# Fitting a minibinder to exposed strand edges

An exposed strand edge poses a double chemical problem: its backbone needs hydrogen-bond partners in exact register, while the side chains around it need neighbours of suitable shape and polarity. Here an 87-residue minibinder faces such edges, with nearby loops and helices, on a putative restriction endonuclease domain-containing protein from Micromonosporaceae.

Target sequence: MPRRYDVAMSAEAVGRHMPAVITLDDLAAMIEADTHGHRYETSVEGALSVVPPPDNQHAIIATRLMAWLIAAGLPLEQIMQVAGIRVPGPDGEGGRVPDLTVWSRPQPPAVWMSTADLVLAIEIISPGSEAIDQVVKVSEFAAAGIPQYWTVARDTANTVTIHRLGPDGAYEVTARVPLTWLLQTSVGDHLSVGD

Starting binder: MDKKEFLKSLFSLIQNLIFNLKIPGTFQFTLSDEDGDDSDAYYLYVRVFKDDDDDDEDGDPELQIYISRNEKEIDNIAKIFEALEEQ

Folding the sequences together gives this model.
């Protein structure tokens, strides 16, 4: 059970009349202002999350996945690292920044891209963030119609869980495989990128 | 206070928590104005923990913050983390 604190803050500490919604422009401004590498996102329901910067093992996993995607001949402009996406929800949109994204076509310049051409989002799980990546984002990305969502765990095998959008609009887990096994297969076995 | 000043204050709070909250654990905060009016409250769920890969047991813990005006969203986030930690 978490420790609970009720704190009455002065109007100067939190604001005298707090705004109702943190917009994607507000989120981008926070990201730009941060000098310590924390990652900022908002849920489709408006919750702001602030999580620690990735460690070196996260970076190595990202590098291996990028090399694998590039070696398959995917267009470089359609593979992005740490790219912001606008995730639609019933009452607004969230701002998510997956570690890797693969797109069906090049995207125009933007801070926050629509998910319309997004084929695959990949999250490399950081220690302690697994619940959000495995529970909250699974629901959000499926509702947004993103065809595939992969997570890479921090267990010994770096287990890759492959979610594919099913006919009911929810993700189905179609595979759980070690990262090293995945990287020995062809990208085309898992992913079809536009024209 | 206009929205720009509010966001600066919120960002300053986030930075203060990152640098000064060093006690491992999970914390929920309710932030309201001096009058305690719940209609203007923000709800925070804060996790302070050590990275599983950290070899330095005396090193500073890491911190995750979730902030919302929707108390139920924060409660749900807390329940998700509690359920996973019990596994």
């Amino acid at each position: 059970m978490p420790r609970r604190y009720d704190v009455a803050m002065s109007a100067e500490a939190v604001g005298r009349h707090m705004p109702a919604v943190i917009t994607l422009d507000d989120l981008a401004a926070m990201i730009e202002a941060d000098t310590h590498g924390h990652r900022y996102e908002t849920s489709v329901e408006g919750a702001l999350s602030v999580v620690p910067p990735p460690d070196n093992q996260h970076a190595i996993i990202a590098t291996r996945l990028m090399a694998w995607l590039i070696a398959a001949g995917l267009p470089l402009e359609q593979i992005m690292q740490v790219a912001g996406i606008r995730v639609p929800g019933p009452d607004g949109e969230g701002g998510r920044v997956p570690d890797l994204t693969v797109w069906s076509r090049p995207q125009p310049p933007a801070v926050w891209m629509s998910t319309a051409d997004l084929v695959l989002a990949i999250e490399i799980i950081s220690p302690g963030s697994e619940a959000i990546d495995q529970v909250v984002k699974v629901s959000e990305f499926a509702a947004a119609g993103i065809p595939q969502y992969w997570t890479v765990a921090r267990d010994t095998a770096n287990t890759v869980t492959i979610h594919r959008l099913g006919p009911d609009g929810a993700y189905e887990v179609t595979a759980r495989v070690p990262l090293t096994w995945l990287l020995q297969t062809s990208v085309g076995d898992h992913l079809s990128v536009g024209d | 206070m206009d929205k720009k000043e509010f966001l600066k204050s919120l960002f300053s709070l986030i930075q203060n928590l990152i640098f000064n909250l060093k006690i491992p654990g999970t914390f929920q905060f309710t932030l309201s104005d001096e009058d305690g009016d719940d209609s203007d409250a923000y709800y925070l769920y804060v996790r302070v923990f050590k990275d599983d890969d950290d070899d330095d047991e005396d090193g500073d813990p890491e911190l995750q913050i979730y902030i919302s005006r929707n108390e139920k969203e924060i409660d749900n986030i807390a329940k998700i983390f509690e359920a996973l930690e019990e596994q």

All structures and outcomes here come from computation, not from experiment. Each variant is compared with the parent sequence, meaning the best design so far.

## 1. F27Y/D75E

Does F27Y/D75E give better affinity than the parent sequence has? No, predicted affinity is far poorer.

Binder F27, in the first strand, rests against target R3 and Y5, while D75, in the second helix, only grazes target R4. The mutations add a hydroxyl to the ring and lengthen the acid. The variant cannot be placed reliably on the target, and this pair alone does not show which mutation is responsible. Neither is kept.

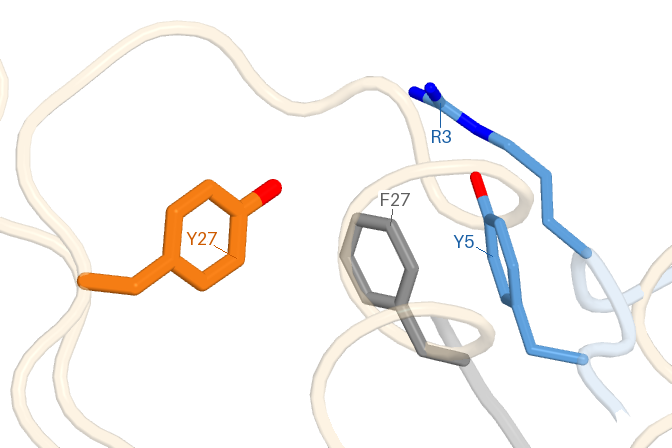
F27Y laid onto the parent's pose near target R3 and Y5, with the old side chain gray, the new one orange and target residues blue. Here and below, any dashes link polar atoms that lie close in one sampled model; some don't hold up in repeat predictions, and the text doesn't count them.

## 2. F27Y

Is it correct to say that F27Y alone outperforms the parent sequence? No, it is predicted to underperform badly.

The hydroxyl is enough to leave the binding pose uncertain, even without D75E. Phenylalanine may fit against target R3 and Y5 in a way that leaves an added polar group without room or a partner. The binder keeps F27.

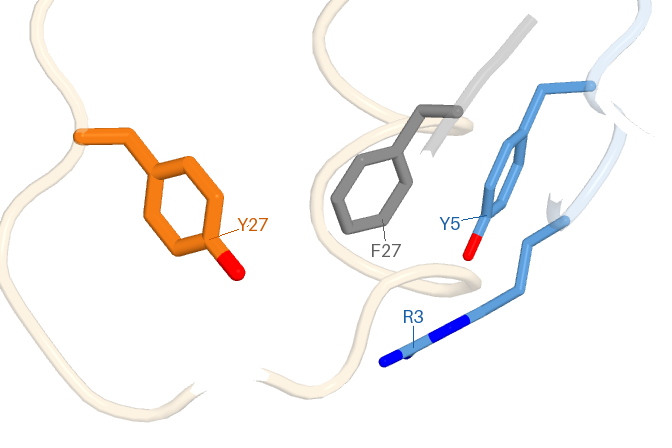
F27Y laid onto the parent's pose beside target R3 and Y5.

## 3. D51I/I67F

Is D51I/I67F affinity-enhancing, affinity-reducing or neutral? It is computed to be strongly affinity-reducing.

Binder loop residue D51 touches target P127 and lies near the like charge of target D55. In the binder's third strand, I67 meets target L48 through both backbone hydrogen bonding and side-chain packing. No dependable pose emerges for the variant. A bulky ring at 67 may disturb the strand pairing and outweigh any relief of repulsion, but the mutations are not tested separately. Both are dropped.

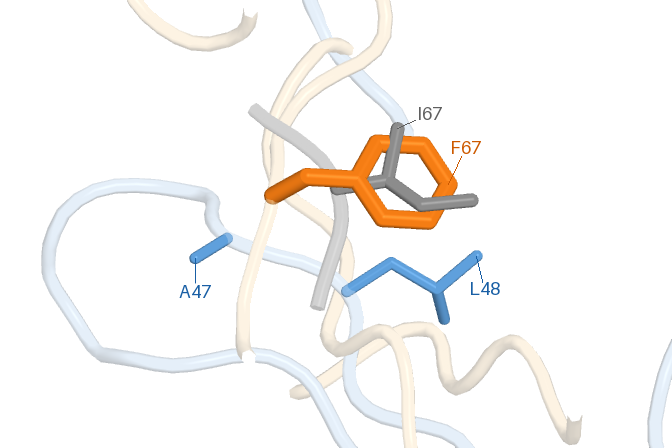
I67F overlaid on the parent's pose with target A47 and L48.

## 4. I14D/I67K

Does I14D/I67K hurt binding? Yes, it hurts predicted binding severely.

Binder I14, in the first helix, lies against target V50, and binder I67 against target L48. Both mutations put charges at these hydrophobic contacts, where shedding water is probably costly. The variant has no trustworthy pose, and neither mutation can be singled out. Both isoleucines stay.

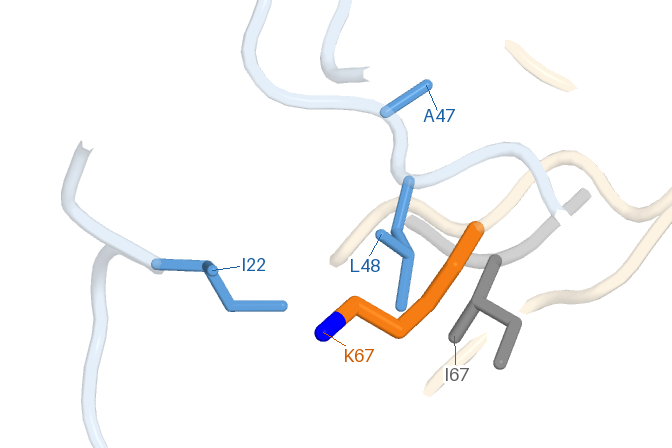
I67K overlaid on the parent's pose with target I22, A47 and L48.

## 5. Q28F

Does Q28F give the binder better affinity than its parent sequence? No, its modelled affinity is much poorer.

In the first strand, binder Q28 pairs with the backbone of target R3 and Y5, leans on P2 and R4, and hydrogen-bonds to R4. Phenylalanine cannot make that side-chain bond, which may matter in this sequence, though the new pose is too uncertain to tell. The parent sequence stands.

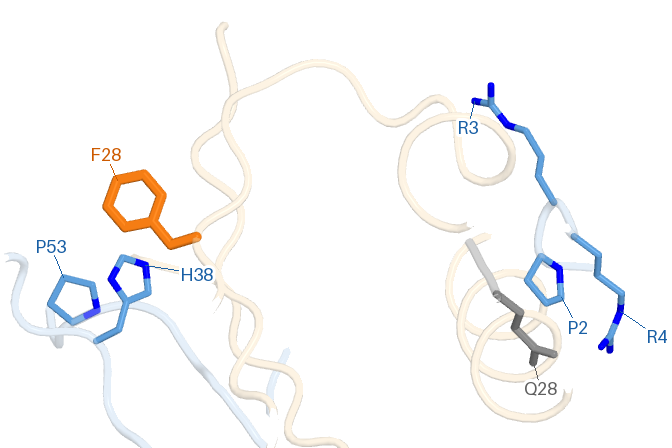
Q28F laid onto the parent's pose among target P2, R3, R4, H38 and P53.

## 6. Q28F/F81Y

Is it correct that Q28F/F81Y outperforms the parent sequence? Yes, it is predicted to bind better.

Binder F28 keeps the strand pairing and the packing against target P2 and R4, but loses the hydrogen bond to R4. In the binder's second helix, F81 lies against target A131 and I132; Y81 instead touches G128 and A131 and hydrogen-bonds to the G128 backbone. Binder M1 loses contact with target G15.

Because Q28F alone fares so poorly, F81Y makes the difference in this background, plausibly by anchoring its hydroxyl to the target loop. Whether F28 adds anything is unknown. Both mutations enter the parent sequence.

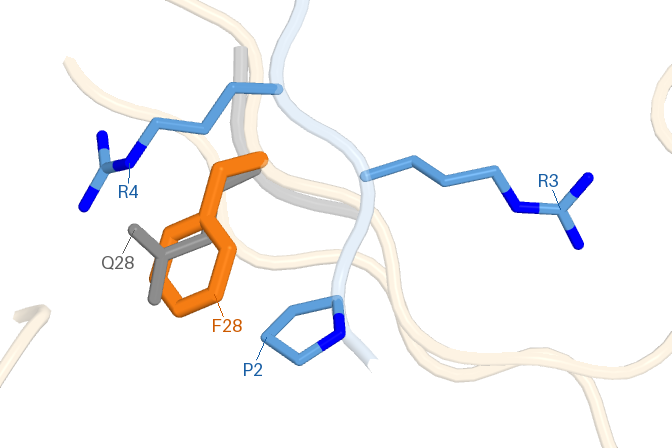
Q28F beside target P2, R3 and R4.

## 7. S32K

Does S32K count as affinity-enhancing, affinity-reducing or neutral? The prediction is neutral.

Binder S32, in the first strand, forms backbone hydrogen bonds with target V7 and M9, and K32 does the same. A contact made by the main chain probably depends little on the side chain. Binder M1 and D33 gain contacts with target A13 and V14, respectively, without clear benefit. S32 is retained.

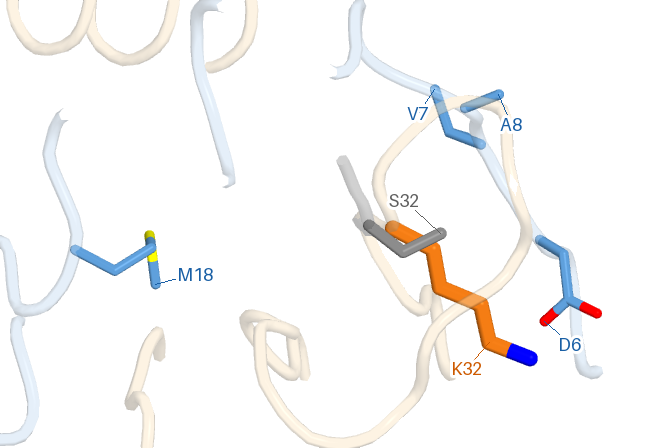
S32K with target D6, V7, A8 and M18.

## 8. F6H

Does F6H hurt the binder's hold on the target? Yes, binding is expected to be far weaker.

Binder F6, in the first helix, nestles against target V14, M18 and P19. Histidine is smaller and more polar, so it likely covers this nonpolar patch poorly. The variant finds no convincing pose, and F6 stays.

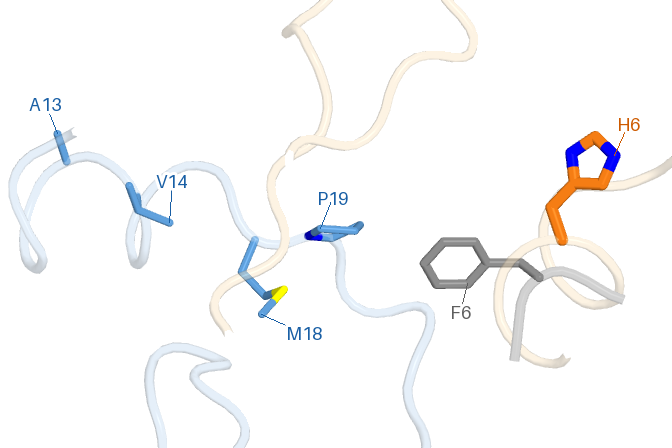
F6H with target A13, V14, M18 and P19.

## 9. L63V

Does L63V give better affinity than the parent sequence has? Yes, computed affinity is better.

Binder L63, in the third strand, only brushes target V50, V51 and P52, and V63 is similarly marginal beside V50 and P52. Elsewhere, binder F11 regains contact with target M30. The local contacts do not explain the gain, although valine's preference for strands might steady this segment. V63 is carried forward.

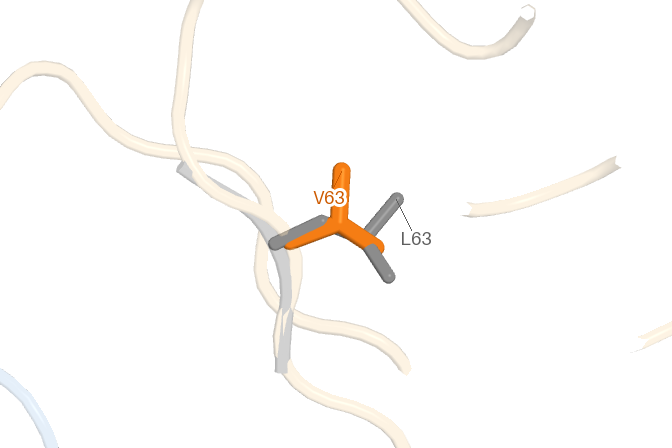
L63V, with no target residue close enough to be drawn.

## 10. F19Y/E34R

Is it fair to say that F19Y/E34R outperforms the parent sequence? No, its predicted binding falls far short.

Binder F19, in the first helix, contacts target H36, while binder loop residue E34 scarcely reaches target M9 and A11. One mutation adds a hydroxyl and the other reverses a charge. Without a reliable pose or separate tests, the cause remains open. Both are discarded.

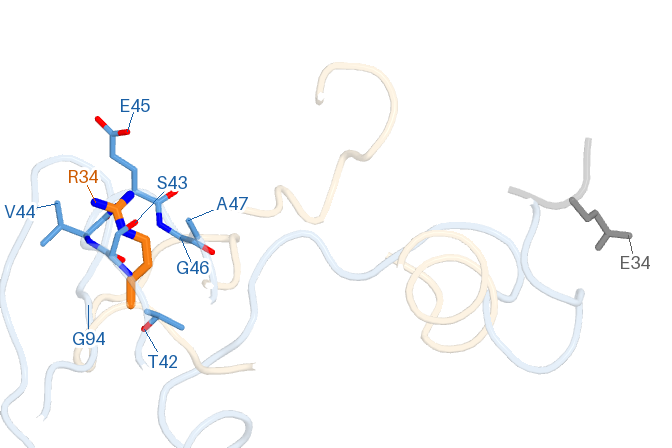
E34R laid onto the parent's pose, with target T42, S43, V44, E45, G46, A47 and G94.

## 11. R47H

Is R47H affinity-enhancing, affinity-reducing or neutral? It is modelled as affinity-reducing.

From the second strand, binder R47 hydrogen-bonds to the backbone of target G128. H47 makes no lasting target contact, probably because it is too short to span the gap. A hydrogen bond gained between binder Q15 and target D34 does not make up the difference, so R47 remains.

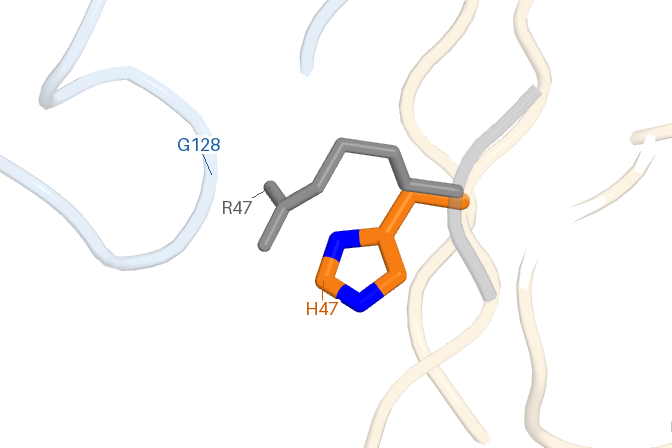
R47H with target G128.

## 12. Q64V

Does Q64V hurt binding? No, predicted binding is essentially unchanged.

Binder Q64, in the third strand, touches target V51 and G128 and hydrogen-bonds to the G128 backbone. Valine gives up that bond but keeps the packing and extends it to target P52. Binder I14 also gains contact with target Y40, and binder Q15 a hydrogen bond to target D34. Gains and losses may simply balance. The parent sequence keeps Q64.

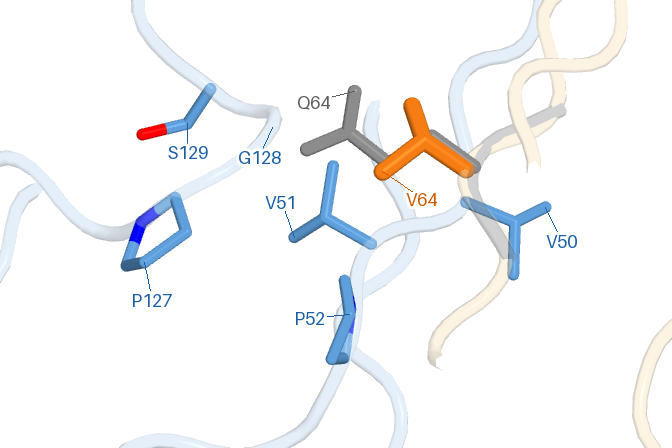
Q64V among target V50, V51, P52, P127, G128 and S129.

## 13. E5Y

Does E5Y improve on the affinity of the parent sequence? No, computed affinity is about equal.

Binder E5, in the first helix, hardly meets target A13, and the tyrosine merely skims target E12. This peripheral position seems to offer a ring little to cover. Binder K3 and F11 lose contacts with target P19 and Y40, respectively, at no evident cost. The mutation is not adopted.

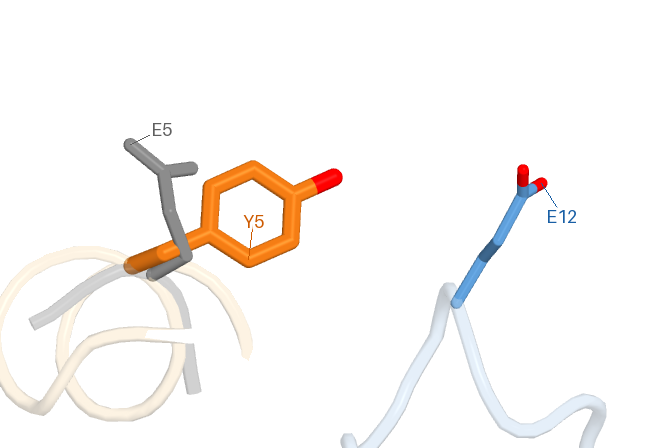
E5Y near target E12.

## 14. E62F

Is it correct to say that E62F outperforms the parent sequence? No, it is predicted to underperform by a wide margin.

Binder E62, in the third strand, sits against target P52. Aromatic rings often stack well on proline, yet this variant has no well-defined pose. The ring may be too bulky, or the lost charge may matter; the contacts do not settle it. E62 stays.

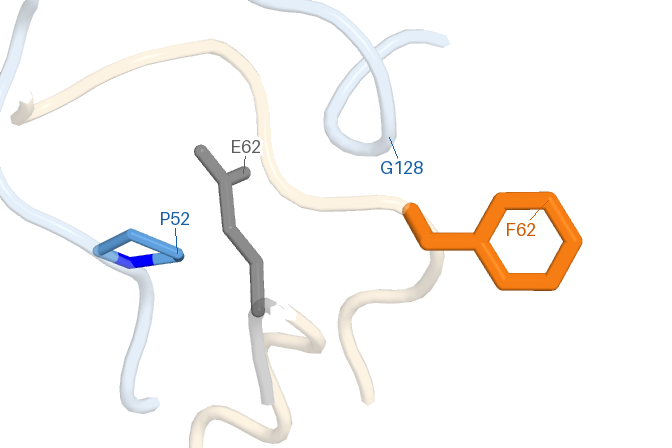
E62F overlaid on the parent's pose with target P52 and G128.

## 15. Y66H

Should Y66H be classed as affinity-enhancing, affinity-reducing or neutral? It is predicted to be affinity-enhancing.

Binder Y66, in the third strand, lies against target S49 and I132. H66 keeps the I132 contact and forms a hydrogen bond with S49. Its compact ring, with nitrogens able to donate or accept such bonds, appears to suit a spot where a hydroxyl adjoins a hydrophobic side chain. H66 joins the parent sequence.

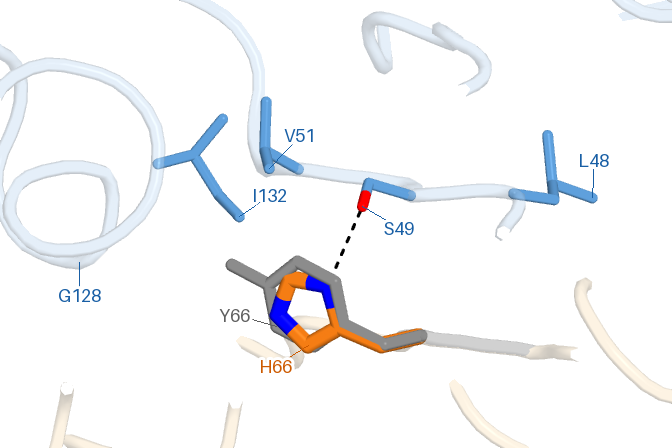
Y66H with target L48, S49, V51, G128 and I132.

## 16. D53L/V63L

Does D53L/V63L hurt binding? Yes, modelled binding suffers greatly.

Binder loop residue D53 has no persistent target contact, whereas L53 reaches target R154. Position 63 stays at the fringe of the interface, and binder E73 loses its hydrogen bond to the backbone of target A47. Undoing the helpful L63V plausibly contributes, but its share cannot be separated from that of D53L. Neither is kept.

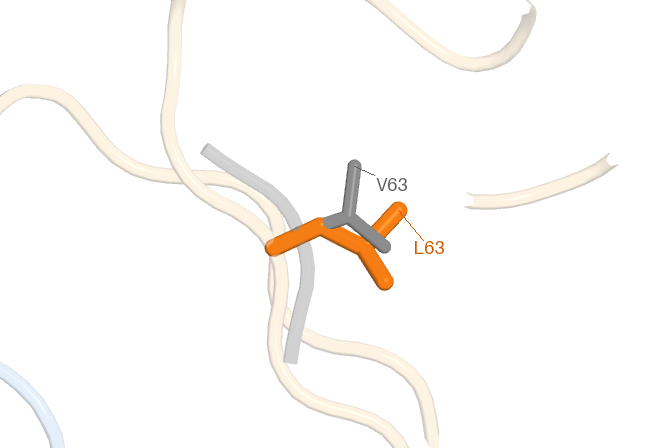
V63L, with no target residue near enough to be shown.

## What does this target want from a binder?

The best design carries Q28F/L63V/Y66H/F81Y. It has a confidently modelled interface and is predicted to bind far better than the starting binder.

Final sequence: MDKKEFLKSLFSLIQNLIFNLKIPGTFFFTLSDEDGDDSDAYYLYVRVFKDDDDDDEDGDPEVQIHISRNEKEIDNIAKIYEALEEQ

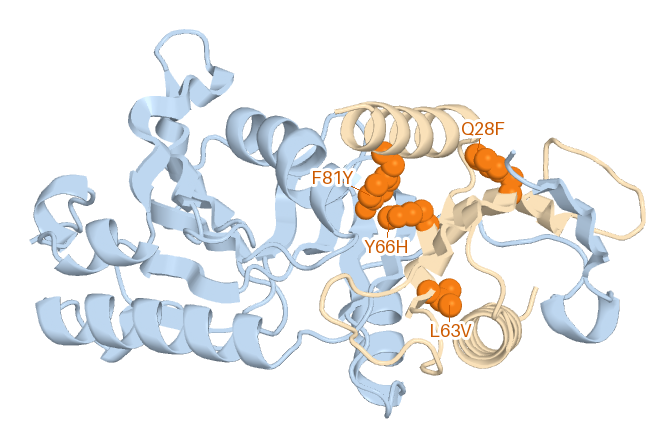
The whole final complex, with the target pale blue, the binder pale orange and side chains that differ from the start as orange spheres.

The predictions favor backbone pairing along both target edges: binder T26, F28, T30 and S32 follow target R3 to M9, while binder I65 and I67 pair with target V50 and L48. Around these strands they favor nonpolar side chains, with binder F6 against target V14, M18 and P19, and binder F27 against target R3 and Y5. Isoleucines at binder 14 and 67 probably belong here too, although they are only changed in pairs of mutations.

Polar groups are favored where they reach a partner, as binder H66 does with target S49 and binder Y81 with the target G128 backbone. Arginine is preferred to histidine at binder 47, although its bond to G128 is not seen in the final model. Valine is preferred to leucine at 63, and positions 5, 32 and 64 tolerate the mutations tried.

The predictions argue against histidine at binder 6, tyrosine at 27, phenylalanine at 62, and Q28F without F81Y. Less directly, they also caution against charges at the hydrophobic contacts with target L48 and V50.